Researcher: A helical tyrosine sits amid the binding site on our target, cytochrome c from a Gammaproteobacteria bacterium.

The target sequence is: MKKYFFIYFLILFFQSSYIEASANYDAGKSKAQTCIACHGVNGNSTNKMYPKLAGQYKDYLVYVLQEYKSGNRKNAIMNGFASNLTEQDINDLSLYFSKQKGLEVLPSK

The starting 92-residue minibinder is: SELDLDLSEEELEKLAQPKNIDDLIEMAEKFADYLSDDIRQQLMEALEEAREKGMSIEEFMEDLEEEGDGWIQEAIYNLKYIARKPYRNLLQ

The predicted pose of the binder on its target:
């Protein structure tokens, strides 16, 4: 364990400039709890004010959250929520919601 | 893999930059299968009404915001994203 801490630290040091954010489903599920208040259970909103997220393309969700975070897409509520998301959070949330059953978009190939 | 569309690169670029309501209608018609039937019907009804009223895209999007039509707003953003070249990586 302790030598793996040392190796892990060195890997992060060399990898920091090009490490891609790996999406984690369980982390996304945990982080999604504040999203569900508006976007519904599993992201299956029934309120027209809040988009359905369940089954949406993962990379689209990443894009939209990044756009809210940067302010390129304006919505005071979502800009507030997105401003505190890390890149890891965005990828985790996007993976989680993309795997939920809901929207019947074209299947991934 | 790529989406199975019958559109050229030039047509996709044009659709990704709608300039008026008629452009949005064309985009929605070309990519209708990417939306659920319910959202597609609501989107098309809203776009036809906007066209009849002579609205600009900006006016239409502002009205959606004020009315709280988050489903239609999201559908439009989604379709614009799908029309762009990077969308083909979403299906892998």
């Amino acid at each position: 364990m302790k030598k793996y801490f040392f190796i892990y630290f060195l890997i992060l040091f060399f990898q920091s400039s090009y490490i891609e954010a790996s999406a984690n489903y369980d982390a996304g599920k945990s982080k999604a709890q504040t999203c569900i208040a508006c976007h519904g259970v599993n992201g299956n909103s029934t309120n027209k004010m809040y988009p359905k997220l369940a089954g949406q393309y993962k990379d689209y969700l990443v894009y939209v959250l990044q756009e809210y975070k940067s302010g390129n897409r304006k919505n005071a509520i979502m800009n507030g929520f997105a401003s505190n998301l890390t890149e890891q959070d965005i990828n985790d949330l996007s993976l989680y919601f993309s795997k939920q059953k809901g929207l019947e978009v074209l299947p991934s190939k | 893999s790529e989406l199975d569309l019958d559109l050229s690169e030039e047509e996709l670029e044009k659709l990704a930059q709608p300039k008026n309501i008629d452009d949005l209608i064309e985009m929605a018609e070309k990519f209708a299968d990417y939306l659920s039937d319910d959202i597609r019907q609501q989107l098309m009804e809203a776009l036809e009404e906007a066209r009849e009223k002579g609205m600009s895209i900006e006016e239409f999007m502002e009205d959606l915001e004020e009315e709280g039509d988050g489903w239609i707003q999201e559908a439009i953003y989604n379709l614009k994203y799908i029309a762009r070249k990077p969308y083909r990586n979403l299906l892998q």

Modeller: That is target Y60, which meets E74, N78 and Y81 on the binder's fifth helix. Every structure and binding outcome here is predicted rather than measured.

Researcher: Is binding up, down or flat after Y34S?

Modeller: Predicted sharply down. Y34, in helix 2, rests against target L106, and with serine no reliable pose emerges. The ring probably supplies packing that serine cannot.

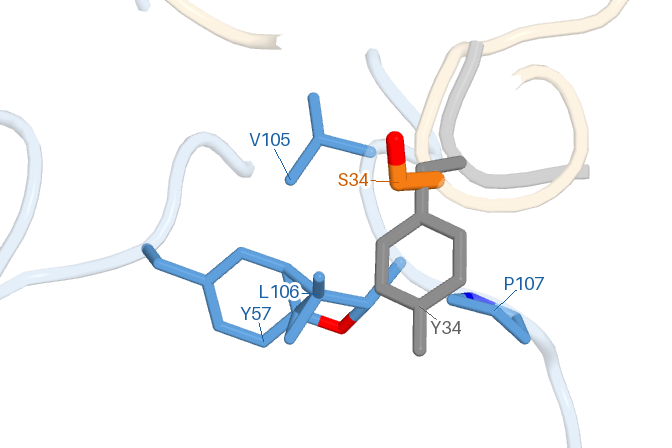
Y34S near target Y57 and L106, with the old side chain gray, the new one orange and target residues blue. These views use one predicted model apiece and draw its polar contacts as dashes; the discussion ignores those that don't recur across predictions.

Researcher: Is binding worse or better with D33P/F60L/W71D?

Modeller: Predicted far worse, with no dependable placement. D33 in helix 2 touches target L106, binder F60 in helix 4 has no stable contact, and W71 in helix 5 lies along the target's T46–K52 stretch. Lost packing or a proline-distorted helix could be responsible.

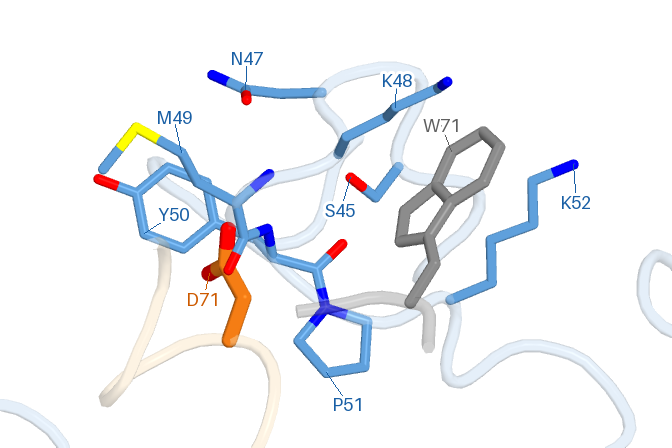
W71D laid onto the earlier pose, near target N47, K48, P51 and K52.

Researcher: Characterise the outcome of E2P/Y34F/G70A.

Modeller: Severely impaired binding is predicted, without convincing docking. Loop residue E2 has no regular partner, Y34 loses its hydroxyl, and alanine adds a methyl where helix 5 bonds backbone to backbone with target K48. Their effects cannot be separated.

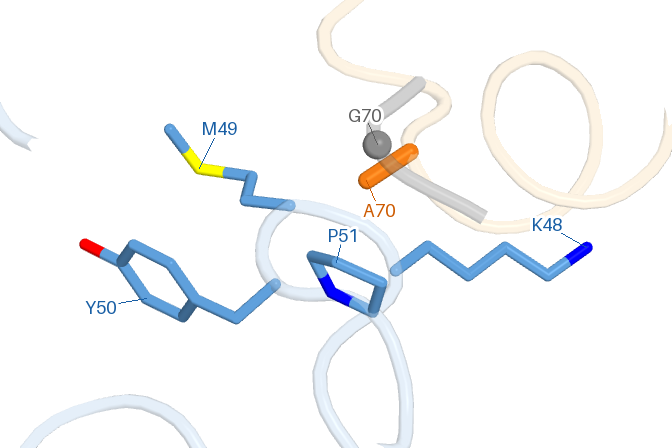
G70A beside target K48, M49, Y50 and P51.

Researcher: Suppose D69H is introduced. What happens?

Modeller: Binding is expected to weaken greatly. This loop aspartate only grazes target K48, yet the mutant has no trustworthy pose. Losing a negative charge near the lysine may matter.

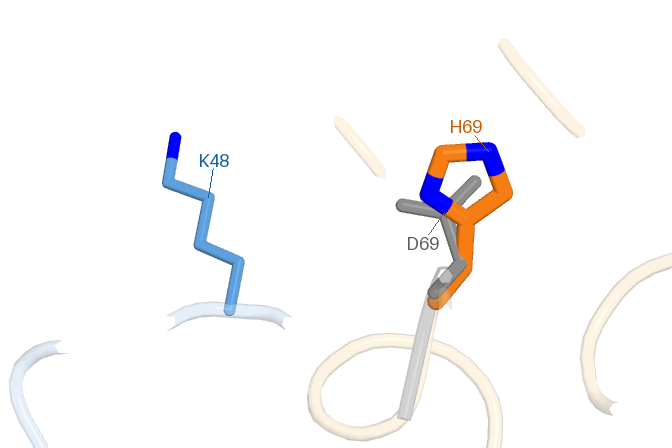
D69H beside target K48.

Researcher: Is E2P/L3Y deleterious, neutral or advantageous?

Modeller: Advantageous in the prediction, so this mutant replaces the starting design as the reference for further changes. Neither original loop residue steadily touches the target. P2 stays free, while Y3 reaches target L106, though either change could account for the gain.

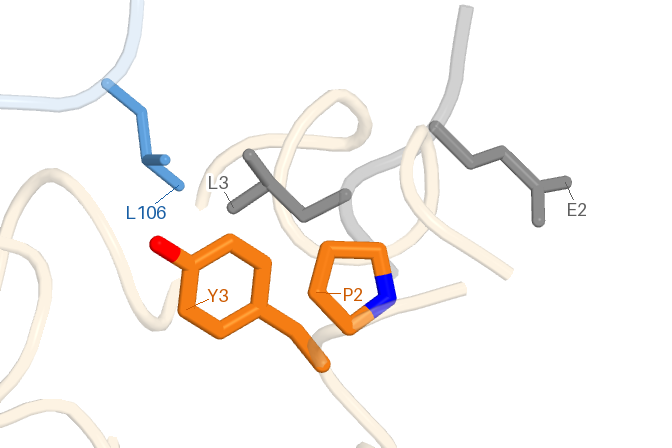
E2P/L3Y near target L106, with the old binder laid onto the new pose.

Researcher: Were the binder to carry Y34Q/L35R/G68Y, how would it fare?

Modeller: Likely worse than the reference. Y34 lies against target Y57 and L106, whereas glutamine only skims E104 and L106. In the binder's loops, R35 makes marginal contacts and Y68 none that last. The pose moves, bringing P2 and Y3 onto target Y57, apparently without making up the loss.

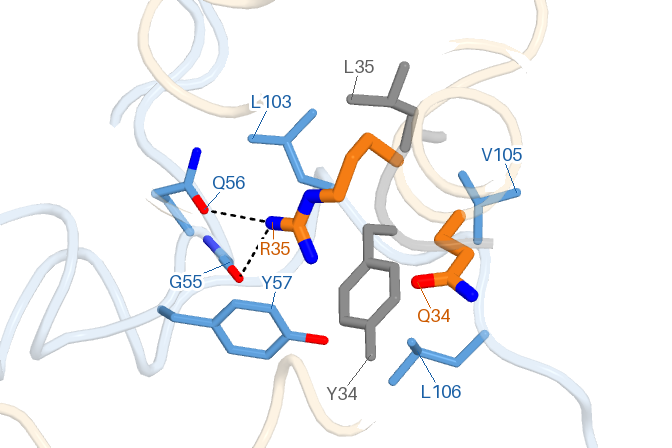
Y34Q/L35R near target Q56, Y57, L103 and L106.

Researcher: Up, down or flat after N78L?

Modeller: Predicted binding is up, and this becomes the reference. The helix 5 asparagine hydrogen-bonds to target Q56. Leucine gives that up but nestles against target Y57 as well as Y60, keeping the backbone bond to Y60. A nonpolar side chain plausibly suits those rings better.

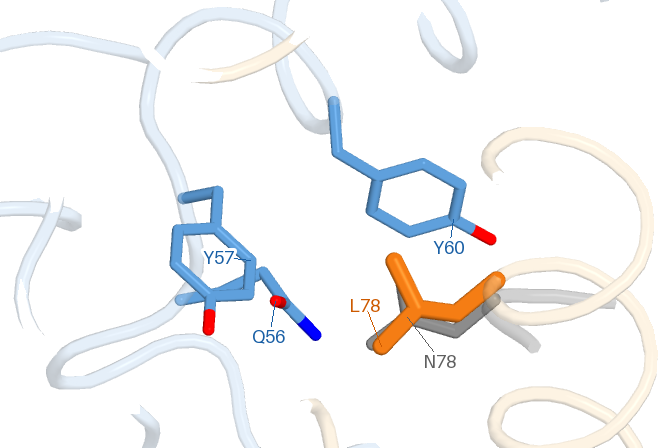
N78L among target Q56, Y57 and Y60.

Researcher: Worse or better with W71D/Q73L/P86V?

Modeller: Computed to be better, and all three helix 5 changes are kept. D71 trades tryptophan's broad packing for a salt bridge to target K52 and a hydrogen bond to its backbone. L73 now brushes target R73, while position 86 remains out of contact. Charge pairing may help, but W71D also appears in an earlier losing mutant and is never tested alone.

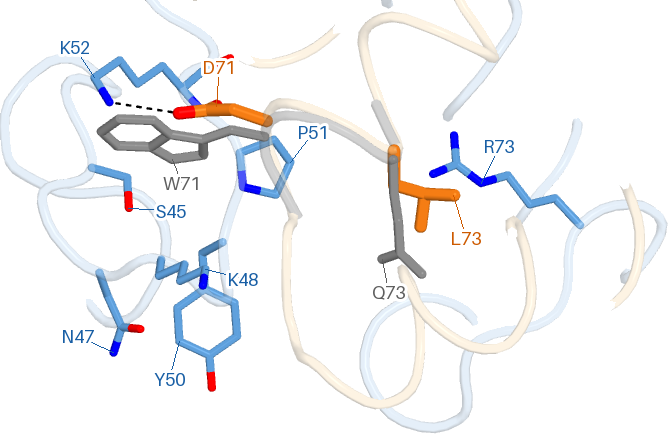
W71D/Q73L near target K48, P51, K52 and R73.

Researcher: How would you characterise Y3G?

Modeller: Predicted binding is essentially unchanged, so the reference keeps Y3. Glycine drops the contact with target L106, and binder D33 picks one up. The ring seems dispensable in this design.

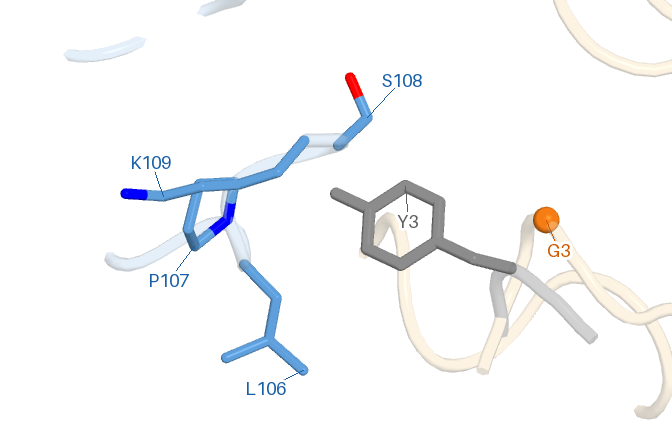
Y3G near target L106, P107, S108 and K109.

Researcher: Suppose the change is Y81V?

Modeller: Binding is expected to fall steeply. Y81 spans target D59, Y60 and Y63, while valine reaches only Y60. The binder shifts, losing the packing of D69 against target K48 and E74 against Y60. Valine is probably too short for this surface.

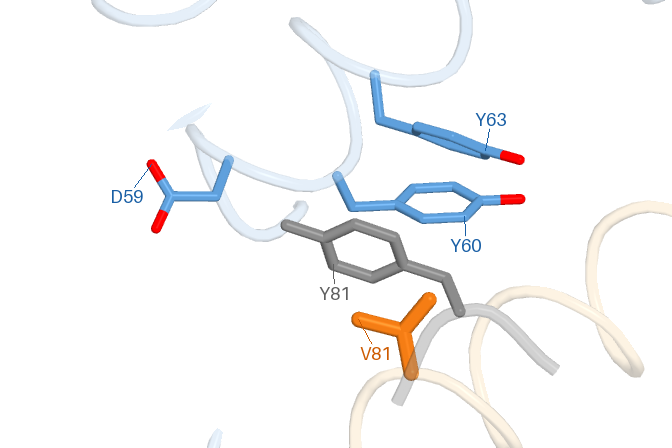
Y81V facing target D59, Y60 and Y63.

Researcher: Is Y34F/L78Y/K85R deleterious, neutral or advantageous?

Modeller: Strongly deleterious, by prediction. F34 leaves target Y57, and R85, in helix 5, loses lysine's salt bridge to target D59. Y78 keeps both tyrosine partners and adds target L106. The binder settles differently, with S36 and I39 meeting target V105, so new contacts need not mean improvement.

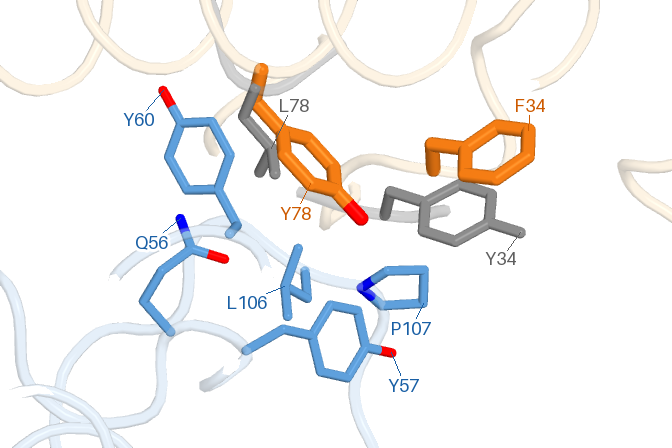
Y34F/L78Y near target Y57, Y60 and L106.

Researcher: How would a binder carrying F31L fare?

Modeller: Likely better than the reference, which it replaces. Neither side chain at this helix 2 position holds a target contact, but binder Y3 now lies against target Y57 and D59 and hydrogen-bonds to D59. Internal repacking may be the indirect cause.

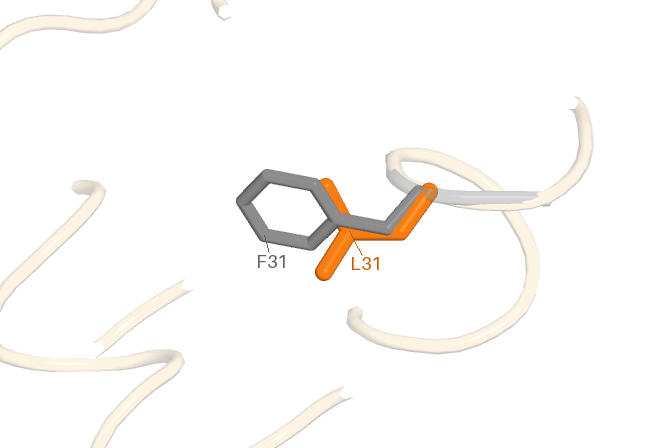
F31L, with no target residue close enough to draw.

Researcher: Is binding up, down or flat after D69Q/D71T/Y81H?

Modeller: Far down, as modelled. The salt bridges to target K48 and K52 disappear, although T71 bonds to K48's backbone. H81 keeps tyrosine's hydrogen bond to target D59 but not the packing there. Lost charges and the smaller ring could both contribute.

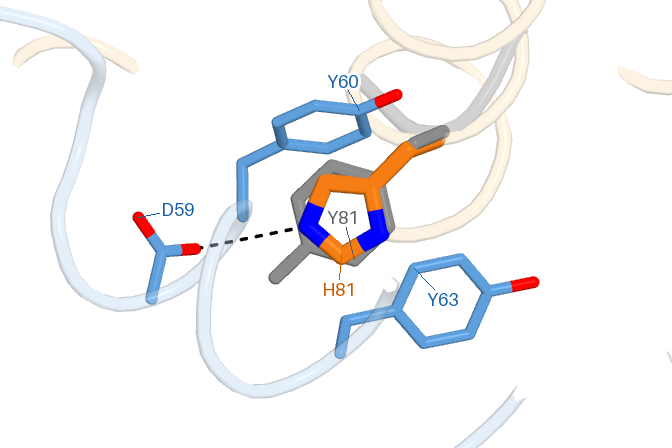
Y81H facing target D59, Y60 and Y63.

Researcher: Is it worse or better with G70Y?

Modeller: Predicted much worse. Tyrosine retains the backbone bond to target K48 and adds packing with M49 and P51, but binder I39 loses target L103, and R84 its hydrogen bond to target Y63. Bulk here may unsettle distant contacts.

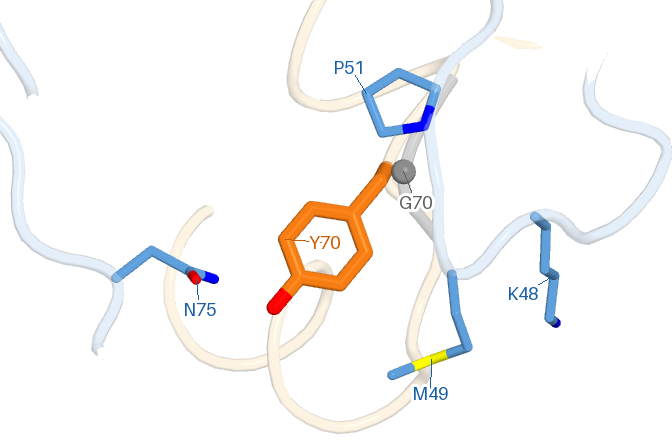
G70Y near target K48, M49 and P51.

Researcher: Characterise the outcome of Y81E.

Modeller: Computed binding is greatly impaired. Glutamate still touches target Y60 and Y63 but loses D59, plausibly through charge repulsion. Binder Y77 gains target Y60, while Y3 and D33 lose contacts.

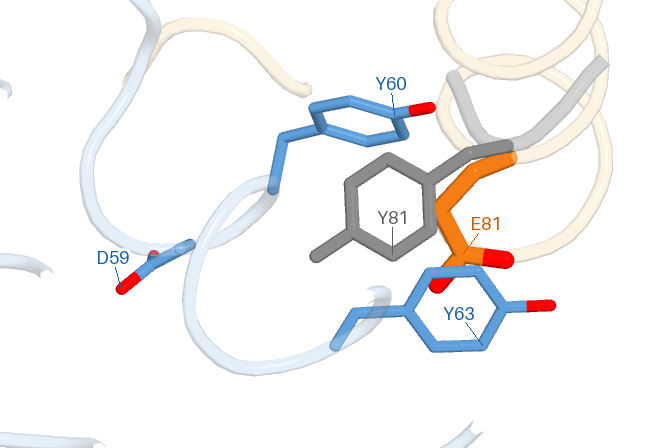
Y81E facing target D59, Y60 and Y63.

Researcher: Suppose Y3M/E74F/L78M is introduced?

Modeller: Binding is predicted to weaken drastically, leaving the pose uncertain. Phenylalanine cannot reproduce E74's salt bridge with target R73 or its side-chain hydrogen bond to Y60. The methionines also replace two residues touching target Y57, so no single change takes the blame.

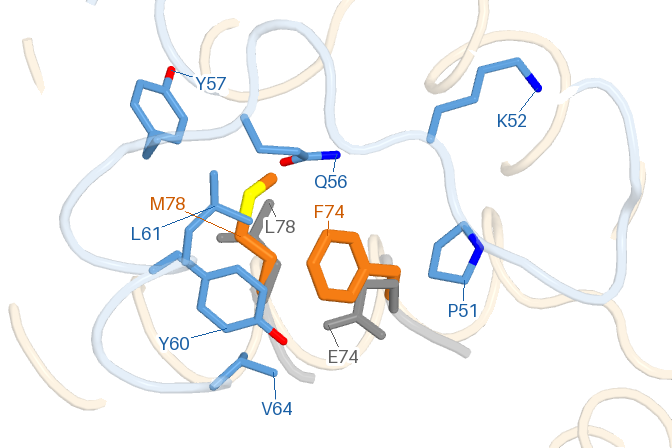
E74F/L78M near target P51, Y57 and Y60.

Researcher: Is Y3P/E74Q/Y81F deleterious, neutral or advantageous?

Modeller: Highly deleterious in the prediction. P3 loses target Y57 and D59. Q74 stays against target P51 and Y60 without the R73 salt bridge, and F81 keeps its packing without the D59 hydrogen bond. Those polar links may matter, though none is isolated here.

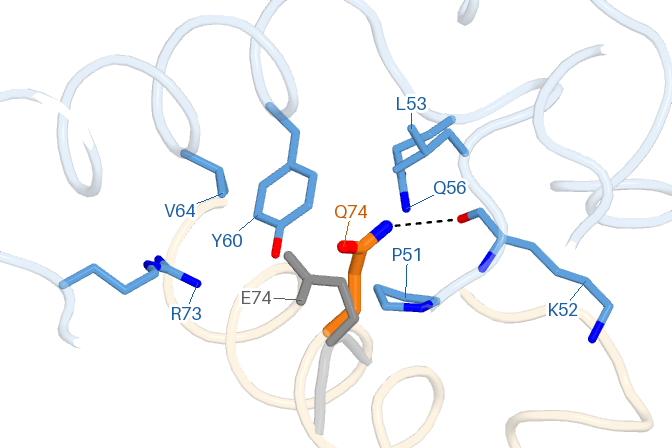
E74Q near target P51, K52, Y60 and R73.

Researcher: Which design is best overall?

Modeller: The one carrying E2P/L3Y/F31L/W71D/Q73L/N78L/P86V. It is predicted to bind far better than the start, with a confidently modelled interface.

Its sequence is: SPYDLDLSEEELEKLAQPKNIDDLIEMAEKLADYLSDDIRQQLMEALEEAREKGMSIEEFMEDLEEEGDGDILEAIYLLKYIARKVYRNLLQ

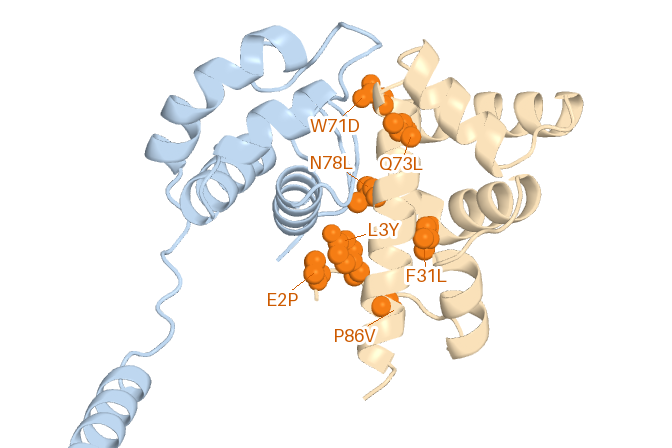
The final complex, with the target pale blue, the binder pale orange and side chains that differ from the start as orange spheres.

Researcher: What does this target want from a binder?

Modeller: The predictions favor a helix that covers the target's tyrosines, with leucine at binder position 78 against Y57 and Y60, and tyrosine at 81 across D59, Y60 and Y63. Around that core they favor complementary charges: binder D69, D71, E74 and K85 pair with target K48, K52, R73 and D59 respectively, although most of that evidence comes from combined changes. Binder Y34 adds aromatic packing against target Y57 and L106, glycine suits the close backbone approach at 70, and leucine at 31 appears to help indirectly.

They argue against small or polar replacements at 34, histidine at 69, a bulky ring at 70, and a short or acidic side chain at 81.